# A minibinder on the strands and loops of an arrestin-like domain

The surface covered by this 72-residue minibinder was a patch of strands and loops, with hydrophobic side chains flanked by charged ones. It belonged to an arrestin-like N-terminal domain-containing protein from Planctomycetia. All structures and outcomes here came from computed predictions of the interface, not from measurements of affinity.

Target sequence: MMEPLISLTIRDPHHVFRPGEILECEHQIDAVGPGEVKAIESSVLWWTEGKGDEDFGVHYFERRTAGDADEGDLRTLHRFQTALPNSPLTYEGRIVKIHWCVRVRVFLRQGKEAFFEYPFRLGDHTGITPAAQPTESESTDDE

Starting binder: SRRYKFAFENKNGEYFVFKFSEDQLREAVKAELEGVSDARVDRIVARLIELADEAAPAGTVVNLEAVFAQYQ

Predicted structure:
Amino acid sequence: MMEPLISLTIRDPHHVFRPGEILECEHQIDAVGPGEVKAIESSVLWWTEGKGDEDFGVHYFERRTAGDADEGDLRTLHRFQTALPNSPLTYEGRIVKIHWCVRVRVFLRQGKEAFFEYPFRLGDHTGITPAAQPTESESTDDE
Amino acid sequence: SRRYKFAFENKNGEYFVFKFSEDQLREAVKAELEGVSDARVDRIVARLIELADEAAPAGTVVNLEAVFAQYQ
Repeated sequence: MMEPLISLTIRDPHHVFRPGEILECEHQIDAVGPGEVKAIESSVLWWTEGKGDEDFGVHYFERRTAGDADEGDLRTLHRFQTALPNSPLTYEGRIVKIHWCVRVRVFLRQGKEAFFEYPFRLGDHTGITPAAQPTESESTDDE
Repeated sequence: SRRYKFAFENKNGEYFVFKFSEDQLREAVKAELEGVSDARVDRIVARLIELADEAAPAGTVVNLEAVFAQYQ
């Protein structure tokens, strides 16, 4: 069984970002033969861990597919970037946590897939407190 | 099941709001307050629900960690 080597880097020495900053990423796939990669999905996402409801969001998503006339060899060095949002911020609480990462998923011809996640932190430098006013307040919870 | 909103504030004053079921609140109370009887856990959960219900009409959200600090 062939197991791809996913090289993923984030261009920042500390991997700590502020809202609105540009996250720049590079990836390259090795240890697999030509034509073995069907597709690569690259994403920037967050998720929650802990006692409350599970939640997650995908901030950036890109899918590149073998055979697309413009893609060429998917294994070679690829760069992408995205401006990071204002929320949610990374949070390291005892009860709940919020994590951010860049994820690269590689889909192989044999129906196999591999992935690599590279964590980073998103902090808000403004100190603004937006959580006091939810956008979807429901006044009709009458049961 | 019903969900209750609680805020978490970092040291910069920035908030994020999480939703909890009653059972999830119970698990959080048990994890945070060691050695507390089941009966006391139930009372604390009931109080948390009360606080969340009181805050909702004003459009505010209770800071869960601040409430736990009161129980030490």

In the starting model, the binder's two strands lay against target residues including Thr48, Pro88, Tyr91, Val96 and Ile98, while its first and third helices reached Lys51, Arg94 and Ile95. Each design below was made from, and compared with, the best one so far, called the baseline.

## Around target Ile95 and Leu89

The substitution L64M replaced a leucine in the binder's third helix that only grazed target Ile95. The modelled interface improved, and this design became the baseline. Met64 rested against Ile95, the binder shifted, and its Glu14 lost contact with target Leu89. A flexible methionine may have reached Ile95 more easily in this particular pose.

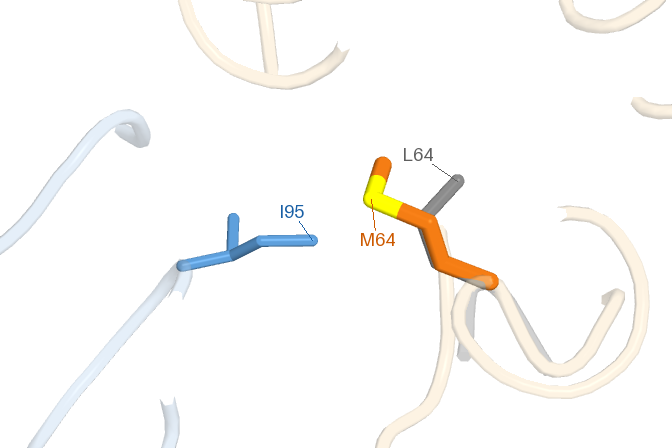
L64M beside target Ile95, with the old binder laid onto the new pose, the old side chain in gray, the new one in orange and the target in blue. The close-ups each come from a single predicted structure, whose polar contacts are dashed; the text goes by what most predictions agree on, which may be fewer bonds.

On the binder's first strand, N10Q lengthened an asparagine that brushed target Leu89 and Tyr91. Predicted binding was greatly improved, and the substitution was carried forward. Gln10 lay against Leu89 and hydrogen-bonded to its backbone, and in the shifted pose binder Asn12 bonded to the backbone of target Asn86. The extra methylene probably let the amide reach a partner that had been too far away.

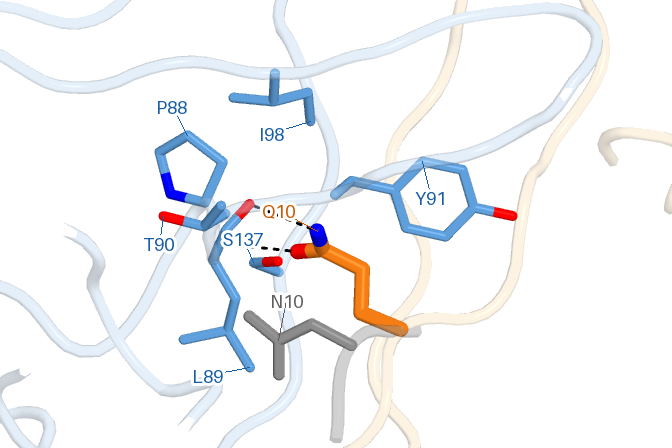
N10Q with target Pro88, Leu89, Thr90 and Tyr91.

## The strand face and its borders

The next design combined F16N and E32V. Binder Phe16 had sat against target Trp46, Thr48, Pro88 and Ile98, while Glu32, in the first helix, had formed a salt bridge with target Arg94. The modelled interface deteriorated, so the baseline stood. Asn16 kept only Ile98, and Val32 met target Ile95 in place of Arg94. The binder also moved, losing its Asn12 hydrogen bond and the contact between its Ala28 and Ile95. Lost aromatic packing was a plausible cause, but the effects of the two substitutions could not be separated.

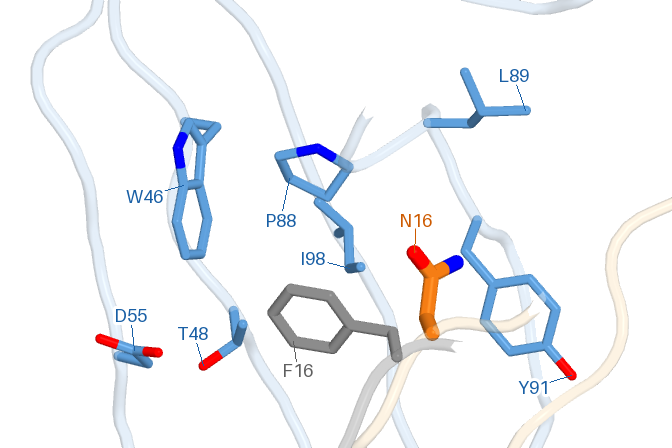
F16N among target Trp46, Thr48, Pro88 and Ile98.

K11Y changed a binder loop lysine that was salt-bridged to target Asp124. Predicted binding was essentially unchanged, and the tyrosine was not kept. It lay against target Leu89, Gly123 and Asp124, so new packing may have offset the lost charge pair, or the pair may have contributed little.

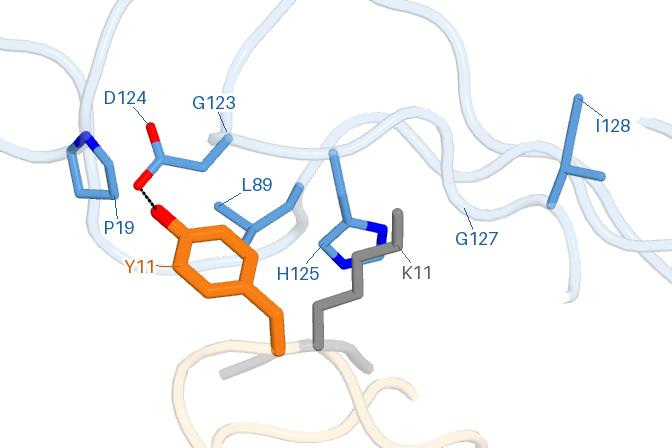
K11Y near target Leu89, Gly123 and Asp124.

On the binder's second strand, F18N replaced a ring that contacted target Thr48, Val96 and Ile98. Predicted binding was sharply reduced, and the design was set aside. The binder could not be placed reliably, leaving no new contacts to inspect. In this background, a small polar amide apparently could not make up for the lost hydrophobic contact.

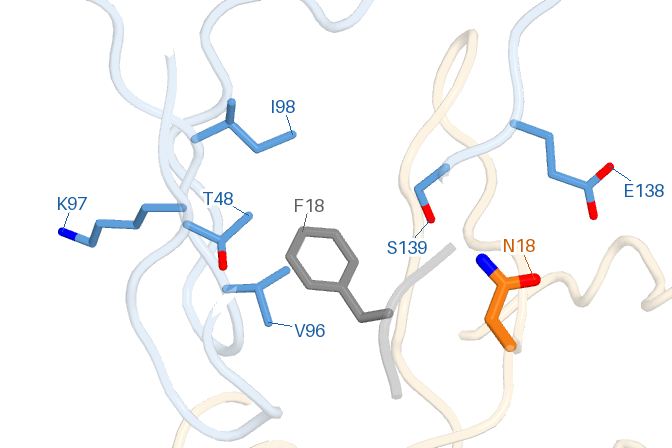
F18N laid onto the earlier design's pose, with target Thr48, Val96 and Ile98.

Glu65, in the binder's third helix, hydrogen-bonded to target Tyr91 before the substitution E65I. The modelled interface held steady, and the baseline stayed. Ile65 made only glancing contact with target Ile95, which suggested that the hydrogen bond had been dispensable.

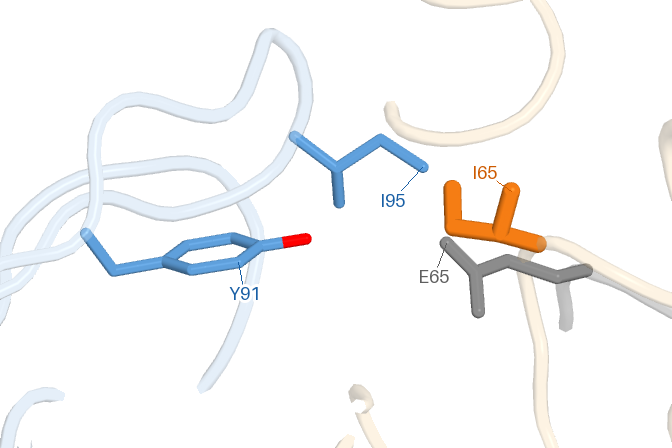
E65I beside target Tyr91 and Ile95.

K19E reversed the charge of a second-strand residue that leaned on target Asp53 and shared a backbone hydrogen bond with it. This made little difference to predicted binding and was not adopted. Glu19 put a negative charge near Asp53, but the backbone bond survived. That bond, which needs no particular side chain, probably mattered more than the charge.

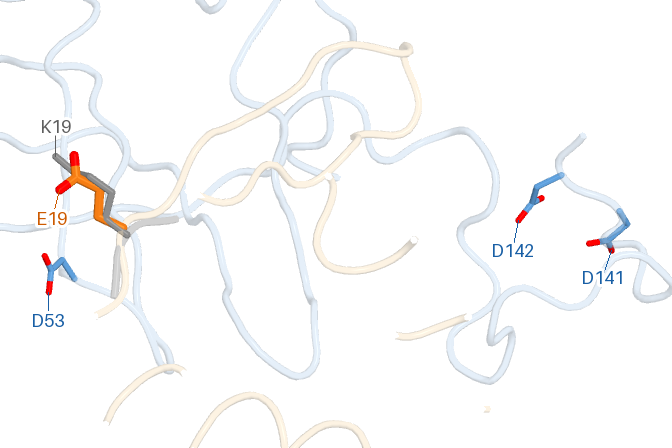
K19E with target Asp53, Asp141 and Asp142.

Another design paired K11S with F18N, altering both the binder lysine that bridged to target Asp124 and the ring that covered target Thr48, Val96 and Ile98. The modelled interface improved, and both substitutions entered the baseline. Ser11 only skimmed target Leu89 and Asp124. In a shifted pose, Asn18 met target Gly52 and Val96 and hydrogen-bonded to the backbone of Asp53. Binder Gln10 gained contact with target Tyr91, while binder Phe20 left Val96.

This design differed from F18N alone only at position 11, so the effect of Asn18 depended on that residue. Perhaps removing the lysine let the binder settle where the amide had a partner, although K11S was never tried by itself.

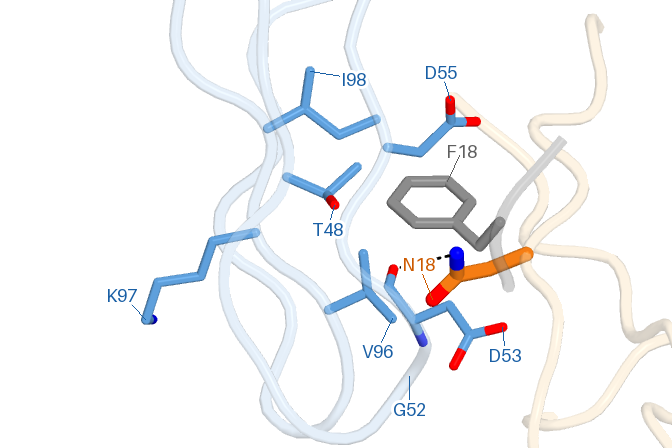
F18N with target Thr48, Gly52, Asp53 and Val96.

## The charged loops at target Lys51, Asp53 and Arg94

R3E replaced a binder loop arginine that lay against target Asp53 and formed a salt bridge with it. Predicted binding stayed about level, and Arg3 was retained. Glu3 sat close to the like-charged aspartate, the pose shifted, and binder Gln10 came away from target Tyr91. Water may have screened the charges here, softening both attraction and repulsion.

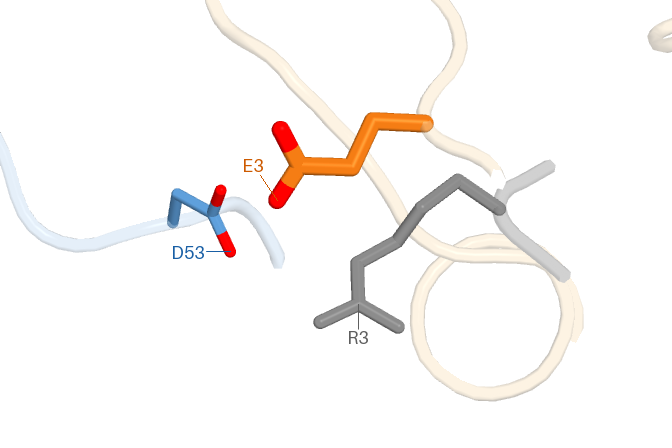
R3E beside target Asp53.

K19Y returned to the binder lysine whose backbone bonded to that of target Asp53. The modelled interface was much the same, so the baseline remained. Tyr19 preserved the bond and added packing against Asp53, while the contact between binder Gln10 and target Tyr91 was lost. As with glutamate, the backbone seemed to be what counted.

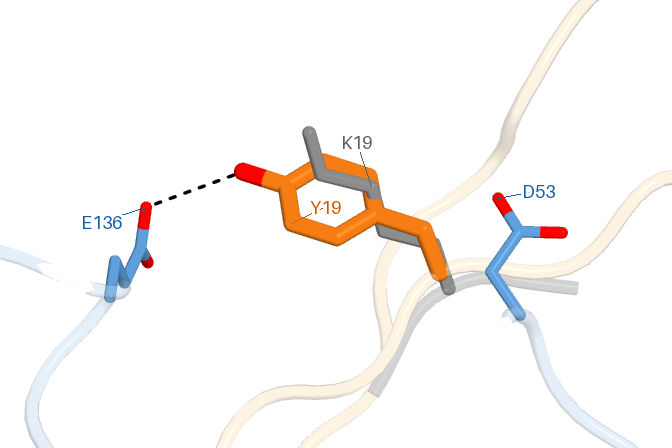
K19Y with target Asp53 and Glu136.

In the binder's first helix, E32Y exchanged the glutamate paired with target Arg94 for an aromatic residue. Predicted binding hardly moved, and Glu32 stayed. Tyr32 lay along target Arg94 and Ile95, with a backbone hydrogen bond to Arg94, and binder Gln10 again lost target Tyr91. The salt bridge appeared replaceable, at least by a residue offering other contacts.

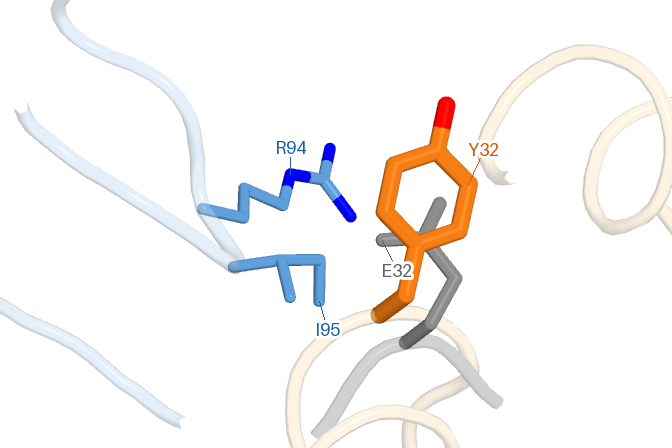
E32Y next to target Arg94 and Ile95.

One position earlier, A31E enlarged a binder alanine that had scarcely reached target Lys51. The design left predicted binding about where it was and was not taken forward. Glu31 formed a salt bridge with Lys51, packed against it and target Ile95, and made a backbone hydrogen bond to target Arg94. Binder Gln10 lost target Tyr91 here too, and that loss or the cost of desolvating charges may have cancelled the gains.

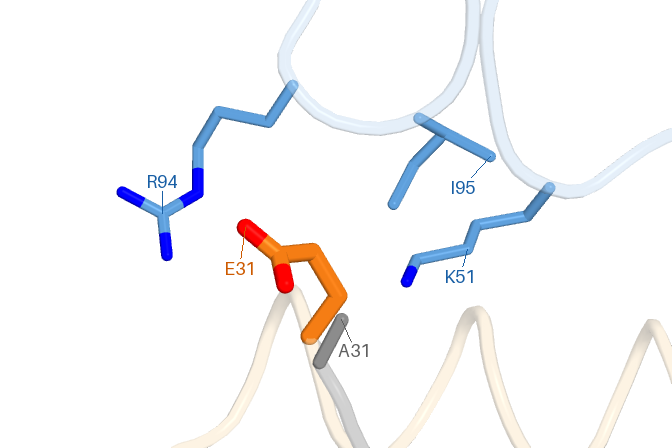
A31E with target Lys51, Arg94 and Ile95.

## The hydrophobic patch and its neighbouring loop

F8D and Q10G came together on the binder's first strand. Phe8 had nestled against target Tyr91, Ile95 and Val96, and Gln10 had touched target Pro88, Leu89 and Tyr91 while bonding to the Leu89 backbone. The modelled interface deteriorated severely, and neither was kept. No dependable pose emerged. A charge facing hydrophobic residues, a lost hydrogen bond and glycine's flexibility in a strand could each have contributed.

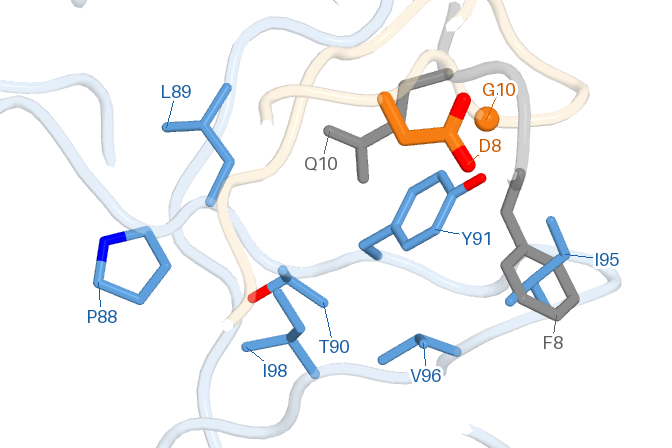
F8D and Q10G with target Pro88, Leu89, Tyr91, Ile95 and Val96.

F16E put a carboxylate in place of the binder ring that spanned target Trp46, Thr48, Pro88 and Ile98. A large reduction in predicted binding followed, and Phe16 stayed. The prediction gave no trustworthy placement of the binder. Glutamate probably suited this largely nonpolar site poorly, since it lacks the ring's broad surface and is costly to bury.

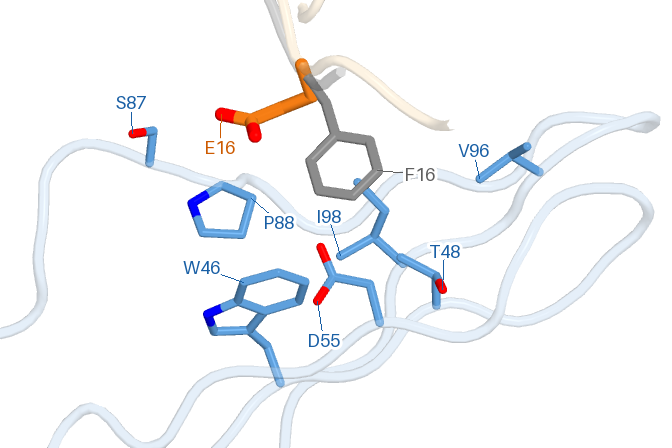
F16E among target Trp46, Thr48, Asp55, Pro88 and Ile98.

E9K flipped the charge of a first-strand binder residue in marginal contact with target Tyr91. Predicted binding was effectively unchanged, as was the baseline. Lys9 touched Tyr91 just as lightly. Side chains alternate sides along a strand, so this one likely pointed away from the face used by Phe8 and Gln10.

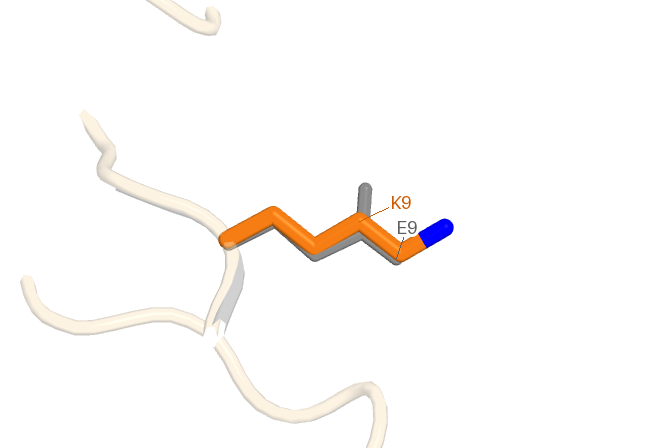
E9K, with no target residue close enough to be drawn.

On the second strand, F20N replaced a binder phenylalanine lying against target Lys51, Gly52 and Ile95. The modelled interface deteriorated greatly, and the design was dropped. Without a reliable pose, the contacts of Asn20 were unknown. The ring had linked two target loops, and asparagine was probably too small and polar to do the same.

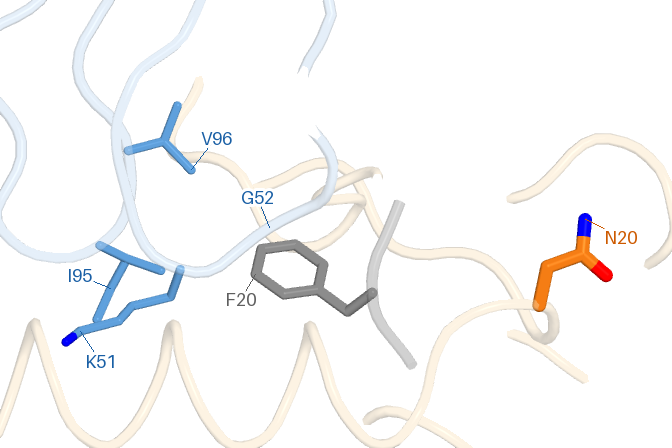
F20N laid onto the earlier design's pose, with target Lys51, Gly52, Ile95 and Val96.

E14S shortened a glutamate on the same binder strand that rested on target Ser87. There was no appreciable change in predicted binding, and the serine was not adopted. Ser14 only brushed target Asn86 and Ser87, and binder Gln10 parted from target Tyr91. The glutamate's contact seemed to add little.

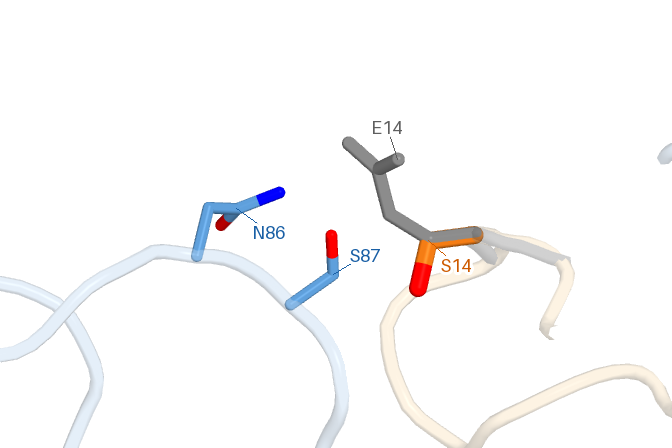
E14S near target Asn86 and Ser87, with the old binder laid onto the new pose.

M64L restored the binder's original leucine where methionine had been pressing on target Ile95. The modelled interface was comparable, so Met64 remained. Leucine now also sat against Ile95, although binder Asn18 lost target Val96 and binder Ala28 lost Ile95. Methionine's earlier advantage may have faded as the intervening pose shifts brought Ile95 within reach of either side chain.

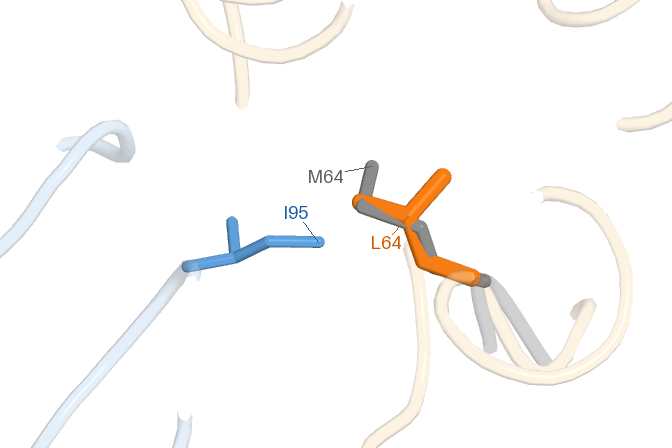
M64L beside target Ile95.

E14G removed the binder side chain that contacted target Ser87. Predicted binding remained about the same, and the baseline was kept. Gly14 had no consistent contact with the target, and binder Gln10 lost its packing against target Tyr91. Together with the serine result, this suggested that the interface did not rely on the side chain at position 14.

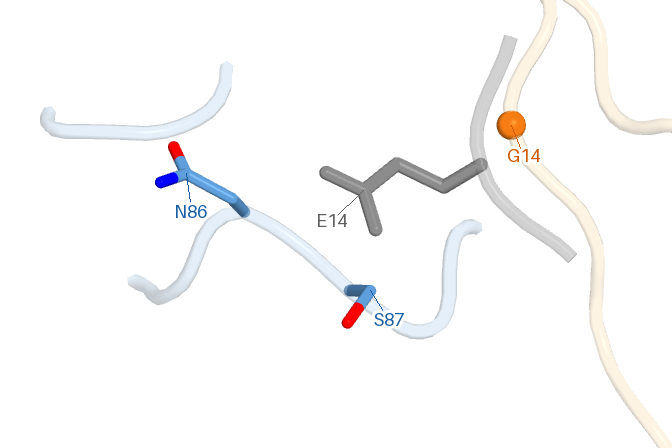
E14G near target Asn86 and Ser87.

## The whole interface

The best design overall carried N10Q, K11S, F18N and L64M. Its predicted binding was greatly improved over the start, and its interface was modelled with confidence.

Final binder: SRRYKFAFEQSNGEYFVNKFSEDQLREAVKAELEGVSDARVDRIVARLIELADEAAPAGTVVNMEAVFAQYQ

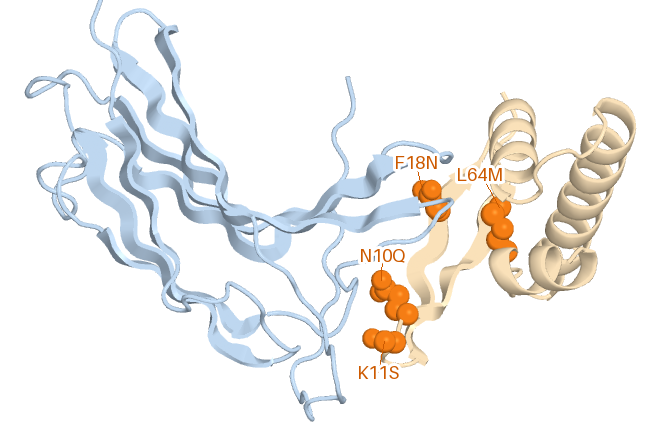
The whole final complex, with the target in pale blue, the binder in pale orange and the side chains that differ from the start as orange spheres.

For this target, the predictions favored large hydrophobic side chains on the binder's second strand: Phe16 against target Trp46, Thr48, Pro88 and Ile98, and Phe20 against target Lys51, Gly52 and Ile95. Binder Phe8 probably played a similar part, though it was never changed alone. They also favored glutamine at binder position 10, long enough to hydrogen-bond to the backbone of target Leu89. At binder position 64, either methionine or leucine served against target Ile95 in the final background.

Binder position 18 depended on context, with asparagine favored alongside Ser11 and strongly disfavored alongside Lys11. Position 19 kept its backbone bond to target Asp53 with every side chain tried. Single substitutions at binder positions 3, 9, 14, 31, 32 and 65 made little predicted difference, even when they added or removed a salt bridge. What the predictions argued against most clearly was trading the rings at positions 16 and 20 for charged or small polar side chains, or giving up Phe8 and Gln10 together.